A tryptophan on one of the helices of the bacterial DNA mismatch endonuclease Vsr lay among several other aromatic side chains at the site covered by a 71-residue minibinder. Variants of this binder were compared in turn with the baseline, the best design up to that point. All structures and outcomes came from prediction rather than measurement, and real binding may differ.

Target sequence: MARDPQITHKIMSSVKSKDTRPEIALRKALWGMGLRYRINYKQIPGKPDVVFTKARIAVFCDGDYWHGHNWAIRGLKSLDEELSHYSEFWSNKIRGNINRDETVNNELTNMGWHVIRVWESDIKADVMRCASDIKQIYKSHSKSANRRLK

Starting binder sequence: NFTKDEKLLIEFAAAGASGELEAKLAEKGVTKEQFKQIVEDNSDFVFKVLRAMSDEDKHKAFDALNEIWKQ

Folding the sequences together gives this model.
Amino acid sequence: MARDPQITHKIMSSVKSKDTRPEIALRKALWGMGLRYRINYKQIPGKPDVVFTKARIAVFCDGDYWHGHNWAIRGLKSLDEELSHYSEFWSNKIRGNINRDETVNNELTNMGWHVIRVWESDIKADVMRCASDIKQIYKSHSKSANRRLK
Amino acid sequence: NFTKDEKLLIEFAAAGASGELEAKLAEKGVTKEQFKQIVEDNSDFVFKVLRAMSDEDKHKAFDALNEIWKQ
């Protein structure tokens, strides 16, 4: 009972923010490591959170729940096990988000972009590690397959 | 800032995190079917709300939310 108004207030404050917390933290870490990038780069699809235009790298900060990673956080065996606990509506919504991610990845790859996707939970746990891993990829000038950072 | 439905969804998420979702629905005079419709019409906002919650609270809130569809 007494926690509801406090939780409501925190949610309202957080949702009003233009920038979500994880991508801001990642951007600050990348900038502090000497990397320079664009945000709001409208020339490519998917609205990436960070864009390295010369290296042609697009970085996405993915929320674990809606992009199919909550099973790992909750200690389940797989996405299929997670979704088996959900209604058809929620399973389809999450699968739809995953399919949209794959479509965006393919579109970017066909345009010559390298895609990096980072879990929000990984950013919260160790943003400097996430930023260091991205910097390593940037420095290698890698044209390898799209990556999910760990 | 928030629409009427968005304000309701935030309150319902907080109640879900506290184990009080069905009580909050009754308090607001919202039937299960009305709640489902509000959620389905605003699903992207629902994910924004969950993202704004602590890990413990978001798990409880989503479990409570999902339970409504299983009934």

In the starting model, the binder's third and fourth helices covered the target's aromatic patch of Y65, W66, Y86, F89 and W90, with salt bridges around its rim. The binder's opening loop and parts of its first and third helices met the target's N-terminal helix.

The first variant was F47E+D63Q. Binder F47, on helix 3, had rested against target W66, W90 and K93, while D63, on helix 4, had formed a salt bridge with target R74. The pair was computed to be favorable and became the baseline. E47 kept the contact with W66 and added a hydrogen bond to it, whereas Q63 only grazed target Y86. Binder L50 and F62 also reached W66, and binder H59 hydrogen-bonded to R74. Fuller engagement of W66 may explain the gain, although neither replacement was tested alone.

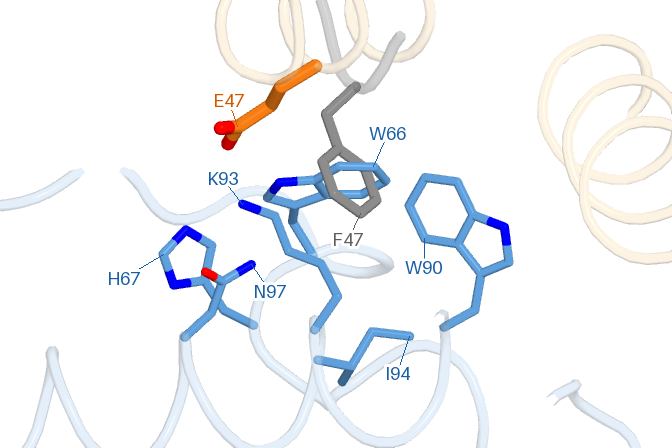
F47E beside target W66, W90 and K93, with the old side chain in gray, the new one in orange and target residues in blue. Only one of the repeated predictions is pictured each time, with dashes for its possible hydrogen bonds; a bond that most other predictions lack is treated as absent in the text.

In A52S+H59D, the helix 3 alanine had touched target I11, and the helix 4 histidine had hydrogen-bonded to target Y65 and R74. The modelled interaction was essentially unchanged, and the baseline stayed. S52 made only marginal contacts, while D59 kept the bond to Y65 and formed a salt bridge with R74, plausibly standing in for the histidine.

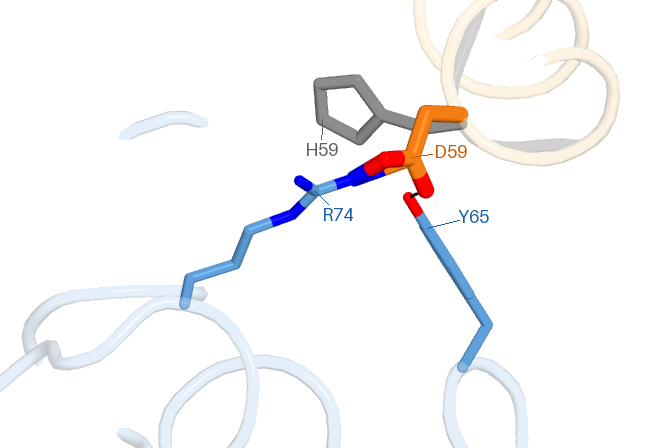
H59D with target Y65 and R74.

F2M altered the opening loop, where the phenylalanine had lain across target M12, V15 and K16. It was computed to be neutral and was not adopted. The methionine touched only M12, suggesting that the ring's wider coverage contributed little.

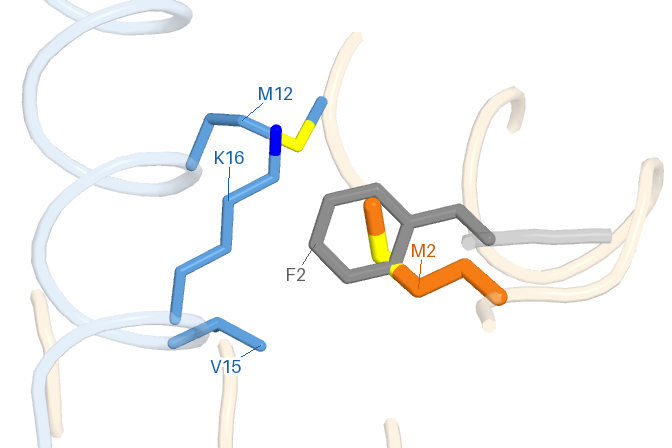
F2M with target M12, V15 and K16.

F45V+F62I replaced a helix 3 ring that had brushed target V15 and a helix 4 ring seated among target Y65, W66, Y86 and W90. The modelled interaction became much weaker. V45 had no stable partner, I62 reached only Y65, and binder H59 lost its hydrogen bond to that tyrosine. The shorter, branched isoleucine probably could not fill the aromatic pocket, though F45V may have shared the cost.

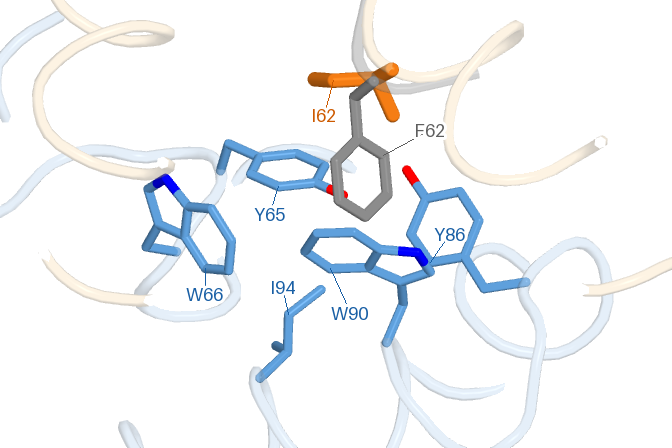
F62I among target Y65, W66, Y86 and W90.

Before R51Q+W69F, the helix 3 arginine had formed salt bridges with target E23 and E120, and the helix 4 tryptophan had leaned on target F89 and W90. This variant was expected to hurt binding. F69 preserved both aromatic contacts, but the uncharged Q51 merely skirted target G63, E120 and K124, making the lost charge pairing the likelier cause.

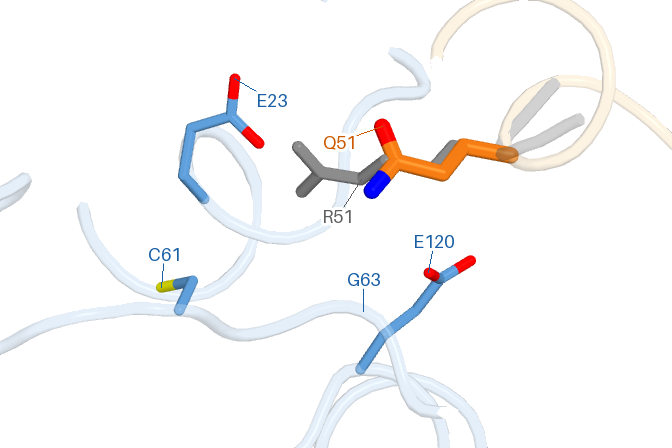
R51Q with target E23, G63 and E120.

L50M+L65F exchanged two leucines, one on helix 3 against target W66 and one on helix 4 against target W90. The modelled interaction grew stronger, and both replacements entered the baseline. Each new side chain kept its predecessor's partner. Elsewhere, binder V39 met target F89, and binder S43 and D44 engaged target K93 by packing and a salt bridge, respectively. A flexible methionine and a broad ring may have fitted the tryptophans more closely, but their separate shares were unknown.

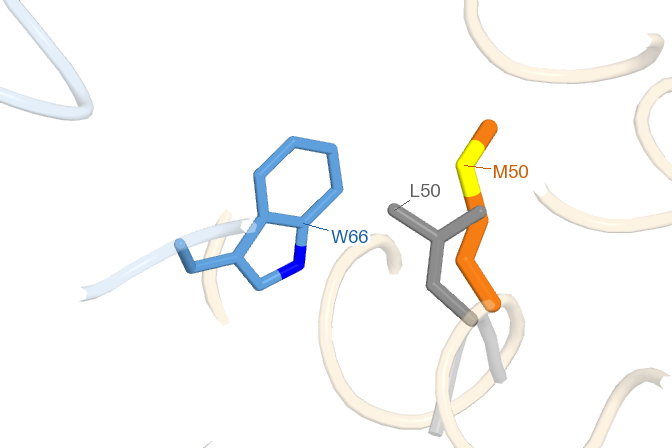
L50M beside target W66.

A14D+E47F changed a helix 1 alanine touching target I7 and T8, along with the glutamate that now lay against target W66 and hydrogen-bonded to target H67. It was expected neither to help nor to hurt, and was set aside. D14 gained a salt bridge with target R3 and a hydrogen bond to T8, while F47 again covered target W66, W90 and K93. Binder S18 lost its hydrogen bond to target D4. Gains and losses may have cancelled, or both replacements may have mattered little.

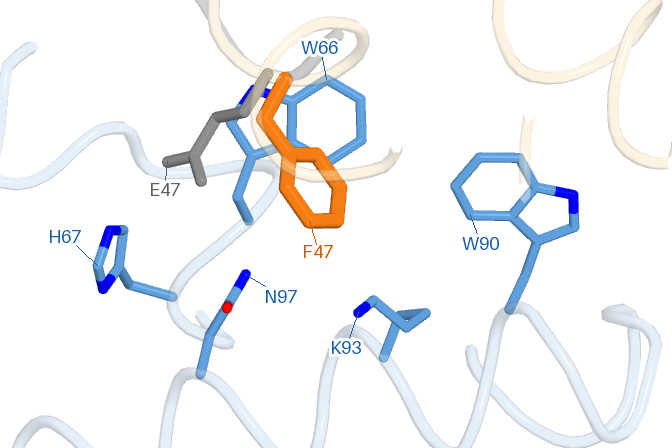
E47F with target W66, H67, W90 and K93.

In R51K+D57F, the arginine had paired with target E120 and hydrogen-bonded to the backbone of target C61, while the helix 4 aspartate had scarcely reached target I7. The combination was computed to be unfavorable. F57 settled against I7, and K51 retained the salt bridge but not the backbone bond. Binder F45, E47 and V49 also lost contacts. Arginine's branched head can serve several acceptors at once, so charge alone may have been insufficient, although D57F could also have contributed.

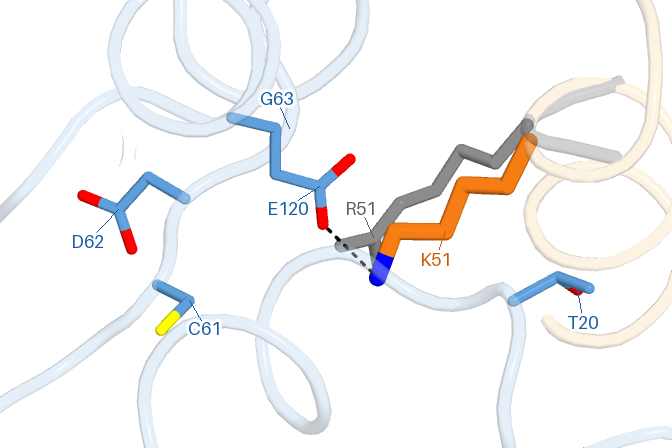
R51K with target C61 and E120.

E20H+E47S removed a helix 2 glutamate near the like-charged target D4, as well as the glutamate contacting target W66 and H67. It was expected to hurt considerably. H20 hardly met D4, and S47 both touched and hydrogen-bonded to W66, but binder V39, S43 and K48 lost packing against target F89, K93 and V15, respectively. Helix 3 may have sat less snugly, an effect that could not be assigned to either replacement.

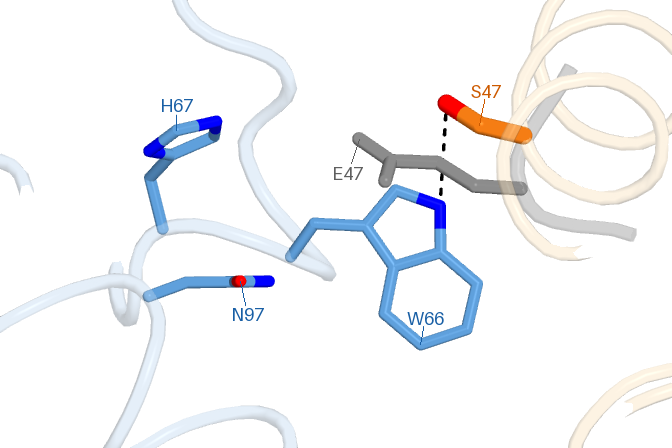
E47S with target W66, H67 and N97.

H59E acted alone on the histidine that had hydrogen-bonded to target Y65 and rested against target R74. The modelled interaction weakened. E59 bonded to and lay against Y65 but no longer contacted R74, and binder K48 lost its packing on target V15. Since aspartate had held R74 in an earlier, neutral pair, losing that partner seemed a better explanation than negative charge itself.

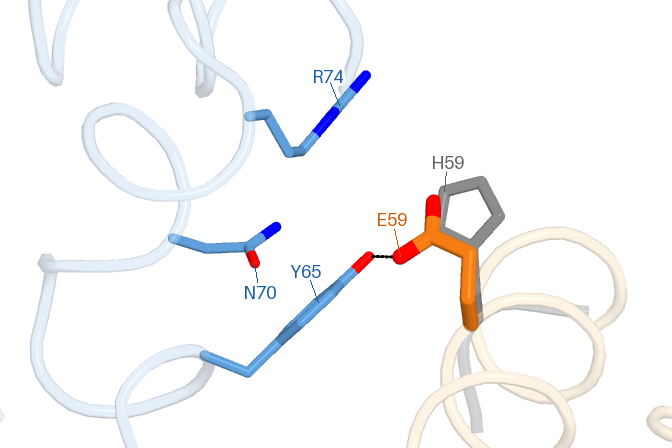
H59E with target Y65 and R74.

I10R placed a charge on helix 1, where isoleucine had nestled against target T8, I11 and M12. No appreciable change was computed, and the baseline was retained. R10 found no lasting contact, and binder F2 also came away from target M12, V15 and K16. This edge of the interface apparently carried little of the predicted binding.

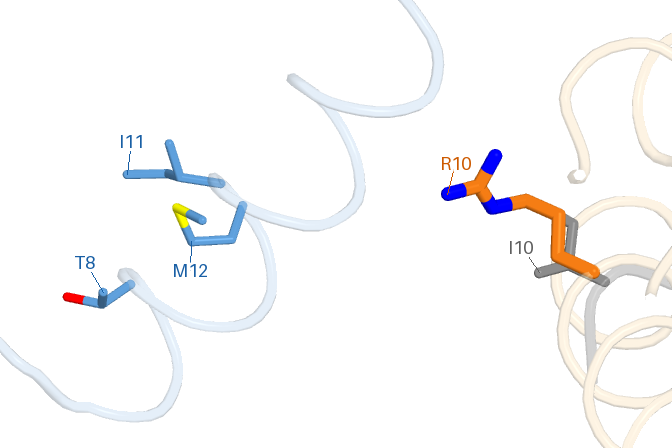
I10R with target T8, I11 and M12.

M50G+N66M replaced the methionine on target W66 and a helix 4 asparagine that had touched target Y86 and W90 while hydrogen-bonding to target H85 and S87, chiefly through their backbone. The variant was computed to be strongly unfavorable. G50 lost W66, and M66 kept the packing without the hydrogen bonds. Either could have been responsible, since glycine can leave a cavity and destabilize a helix, and methionine cannot reproduce an amide's bonding.

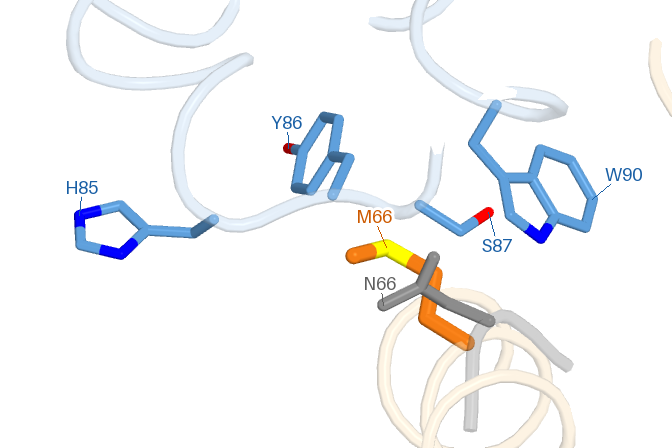
N66M with target H85, Y86, S87 and W90.

E40L changed a helix 3 glutamate that had lain against target F89. The modelled interaction became far weaker. Leucine touched the same ring, and the contacts did not explain the loss.

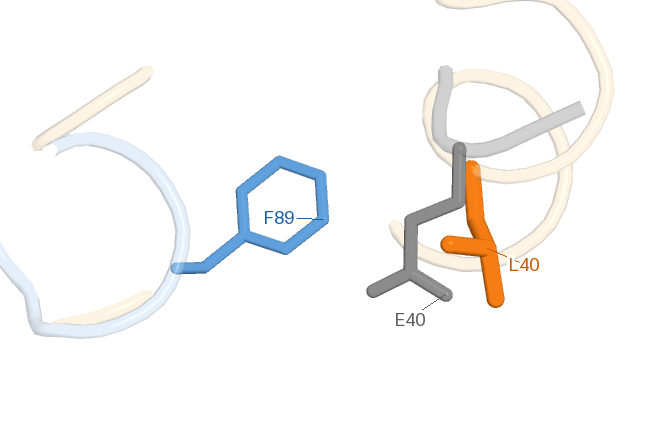
E40L beside target F89.

In F2K+W69M, the phenylalanine had covered target M12, V15 and K16, and the tryptophan target S87, F89 and W90. The modelled interaction held about level, so neither replacement was kept. K2 had no consistent partner, while M69 still met F89 and W90 as neighboring contacts rearranged. The loop ring again appeared dispensable, and position 69 seemed able to accept another hydrophobic side chain.

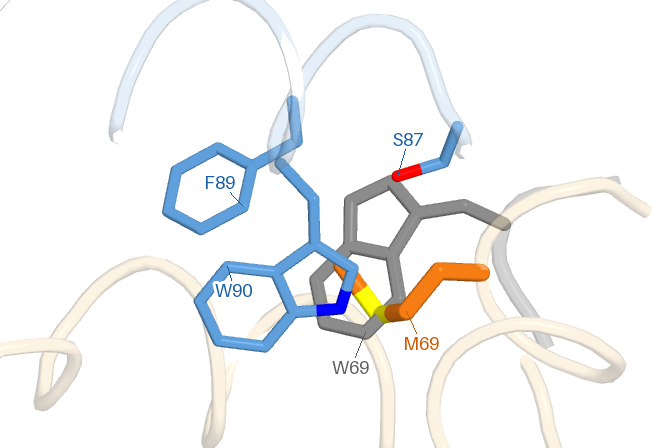
W69M with target S87, F89 and W90.

K58E reversed the charge of a helix 4 lysine that had rested on target Y65, close to the similarly positive target K124. The replacement was expected to help and joined the baseline. E58 stayed against Y65 and hydrogen-bonded to target W66. Binder H59 and F62 gained packing on target Y65 and I94, respectively, although binder S43 and E47 lost hydrogen bonds. Relief of repulsion and the new bond to the tryptophan probably accounted for the benefit.

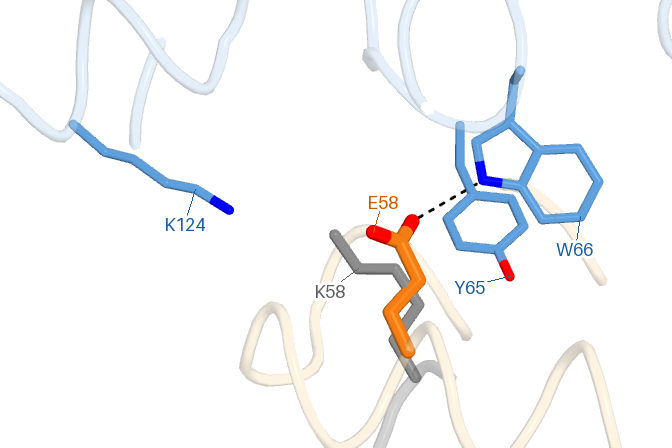
K58E with target Y65, W66 and K124.

A52M+F62A enlarged an alanine at the fringe of target S14 and V15 and removed the ring contacting target Y65, W66, Y86, W90 and I94. It was computed to be unfavorable. M52 spread over target S14, V15, D19 and T20, but A62 kept only Y65, with which binder E58 and H59 each lost an interaction. The methionine's added packing may have offset part of the cost of emptying the pocket.

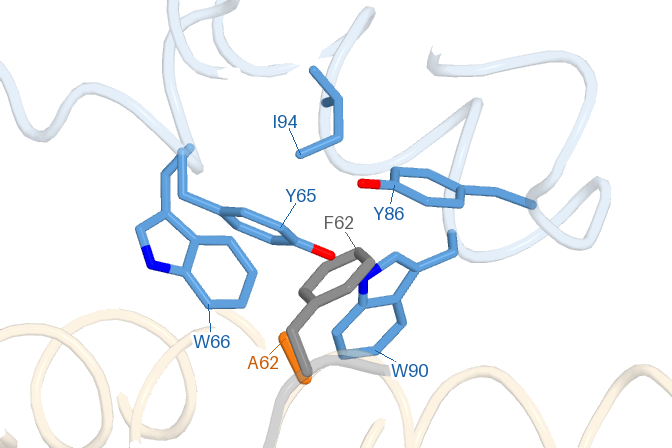
F62A among target Y65, W66, Y86, W90 and I94.

S18E+F62I changed the same phenylalanine together with a helix 1 serine that had hydrogen-bonded to target D4. This pair was expected to hurt greatly. E18 touched target I7 and formed a salt bridge with target R3, while I62 reached target Y65 and W66 but not Y86, W90 or I94. Every variant lacking F62 had fared worse, whatever the accompanying replacement, which implicated the ring without isolating it.

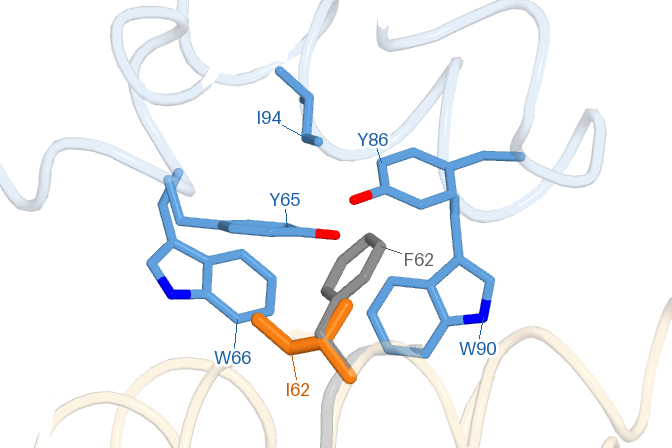
F62I with target Y65, W66, Y86, W90 and I94.

D55L replaced a helix 4 aspartate that had formed a salt bridge with target K124. Its computed effect was negligible, leaving the baseline in place. L55 only skimmed target S121 and K124, and binder R51 gained contact with target G63. The bridge was perhaps worth little, as is common where water competes for both charges.

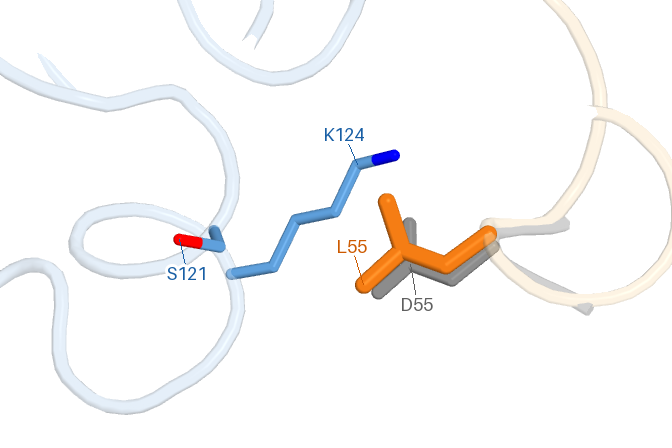
D55L with target S121 and K124.

The best design overall was F47E+L50M+K58E+D63Q+L65F. Its modelled interaction was much stronger than that of the starting binder, and its interface was predicted with confidence.

Final binder sequence: NFTKDEKLLIEFAAAGASGELEAKLAEKGVTKEQFKQIVEDNSDFVEKVMRAMSDEDEHKAFQAFNEIWKQ

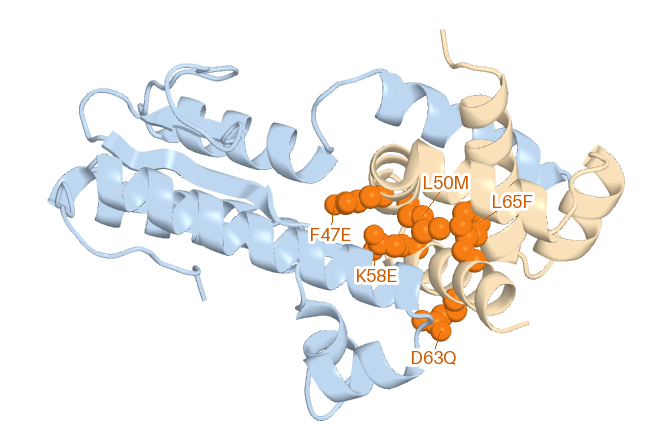
The final complex, with the target in pale blue, the binder in pale orange and side chains that differ from the start as orange spheres.

Taken together, the predictions favored a binder whose third and fourth helices closely fitted the target's aromatic patch. On the binder, this meant phenylalanine at 62, methionine at 50 against target W66, phenylalanine at 65 against target W90, and a sizeable hydrophobic residue at 69. Among polar positions, the clearest preference was for glutamate over lysine at 58, near target W66 and K124. The predictions also favored arginine at 51 for target E120 and the C61 backbone, asparagine at 66 for the backbone of target H85 and S87, and a residue at 59 able to hold both target Y65 and R74. Glutamate or phenylalanine appeared acceptable at 47. Many of these preferences rested on paired replacements and remained inferences.

The changes to avoid were those seen in the weaker models: smaller side chains at binder positions 47, 50 and 62, loss of the arginine at 51 or the amide at 66, glutamate at 59 and, for reasons unresolved, leucine in place of glutamate at 40. Binder positions 2, 10 and 55, by contrast, gave up their contacts at little predicted cost.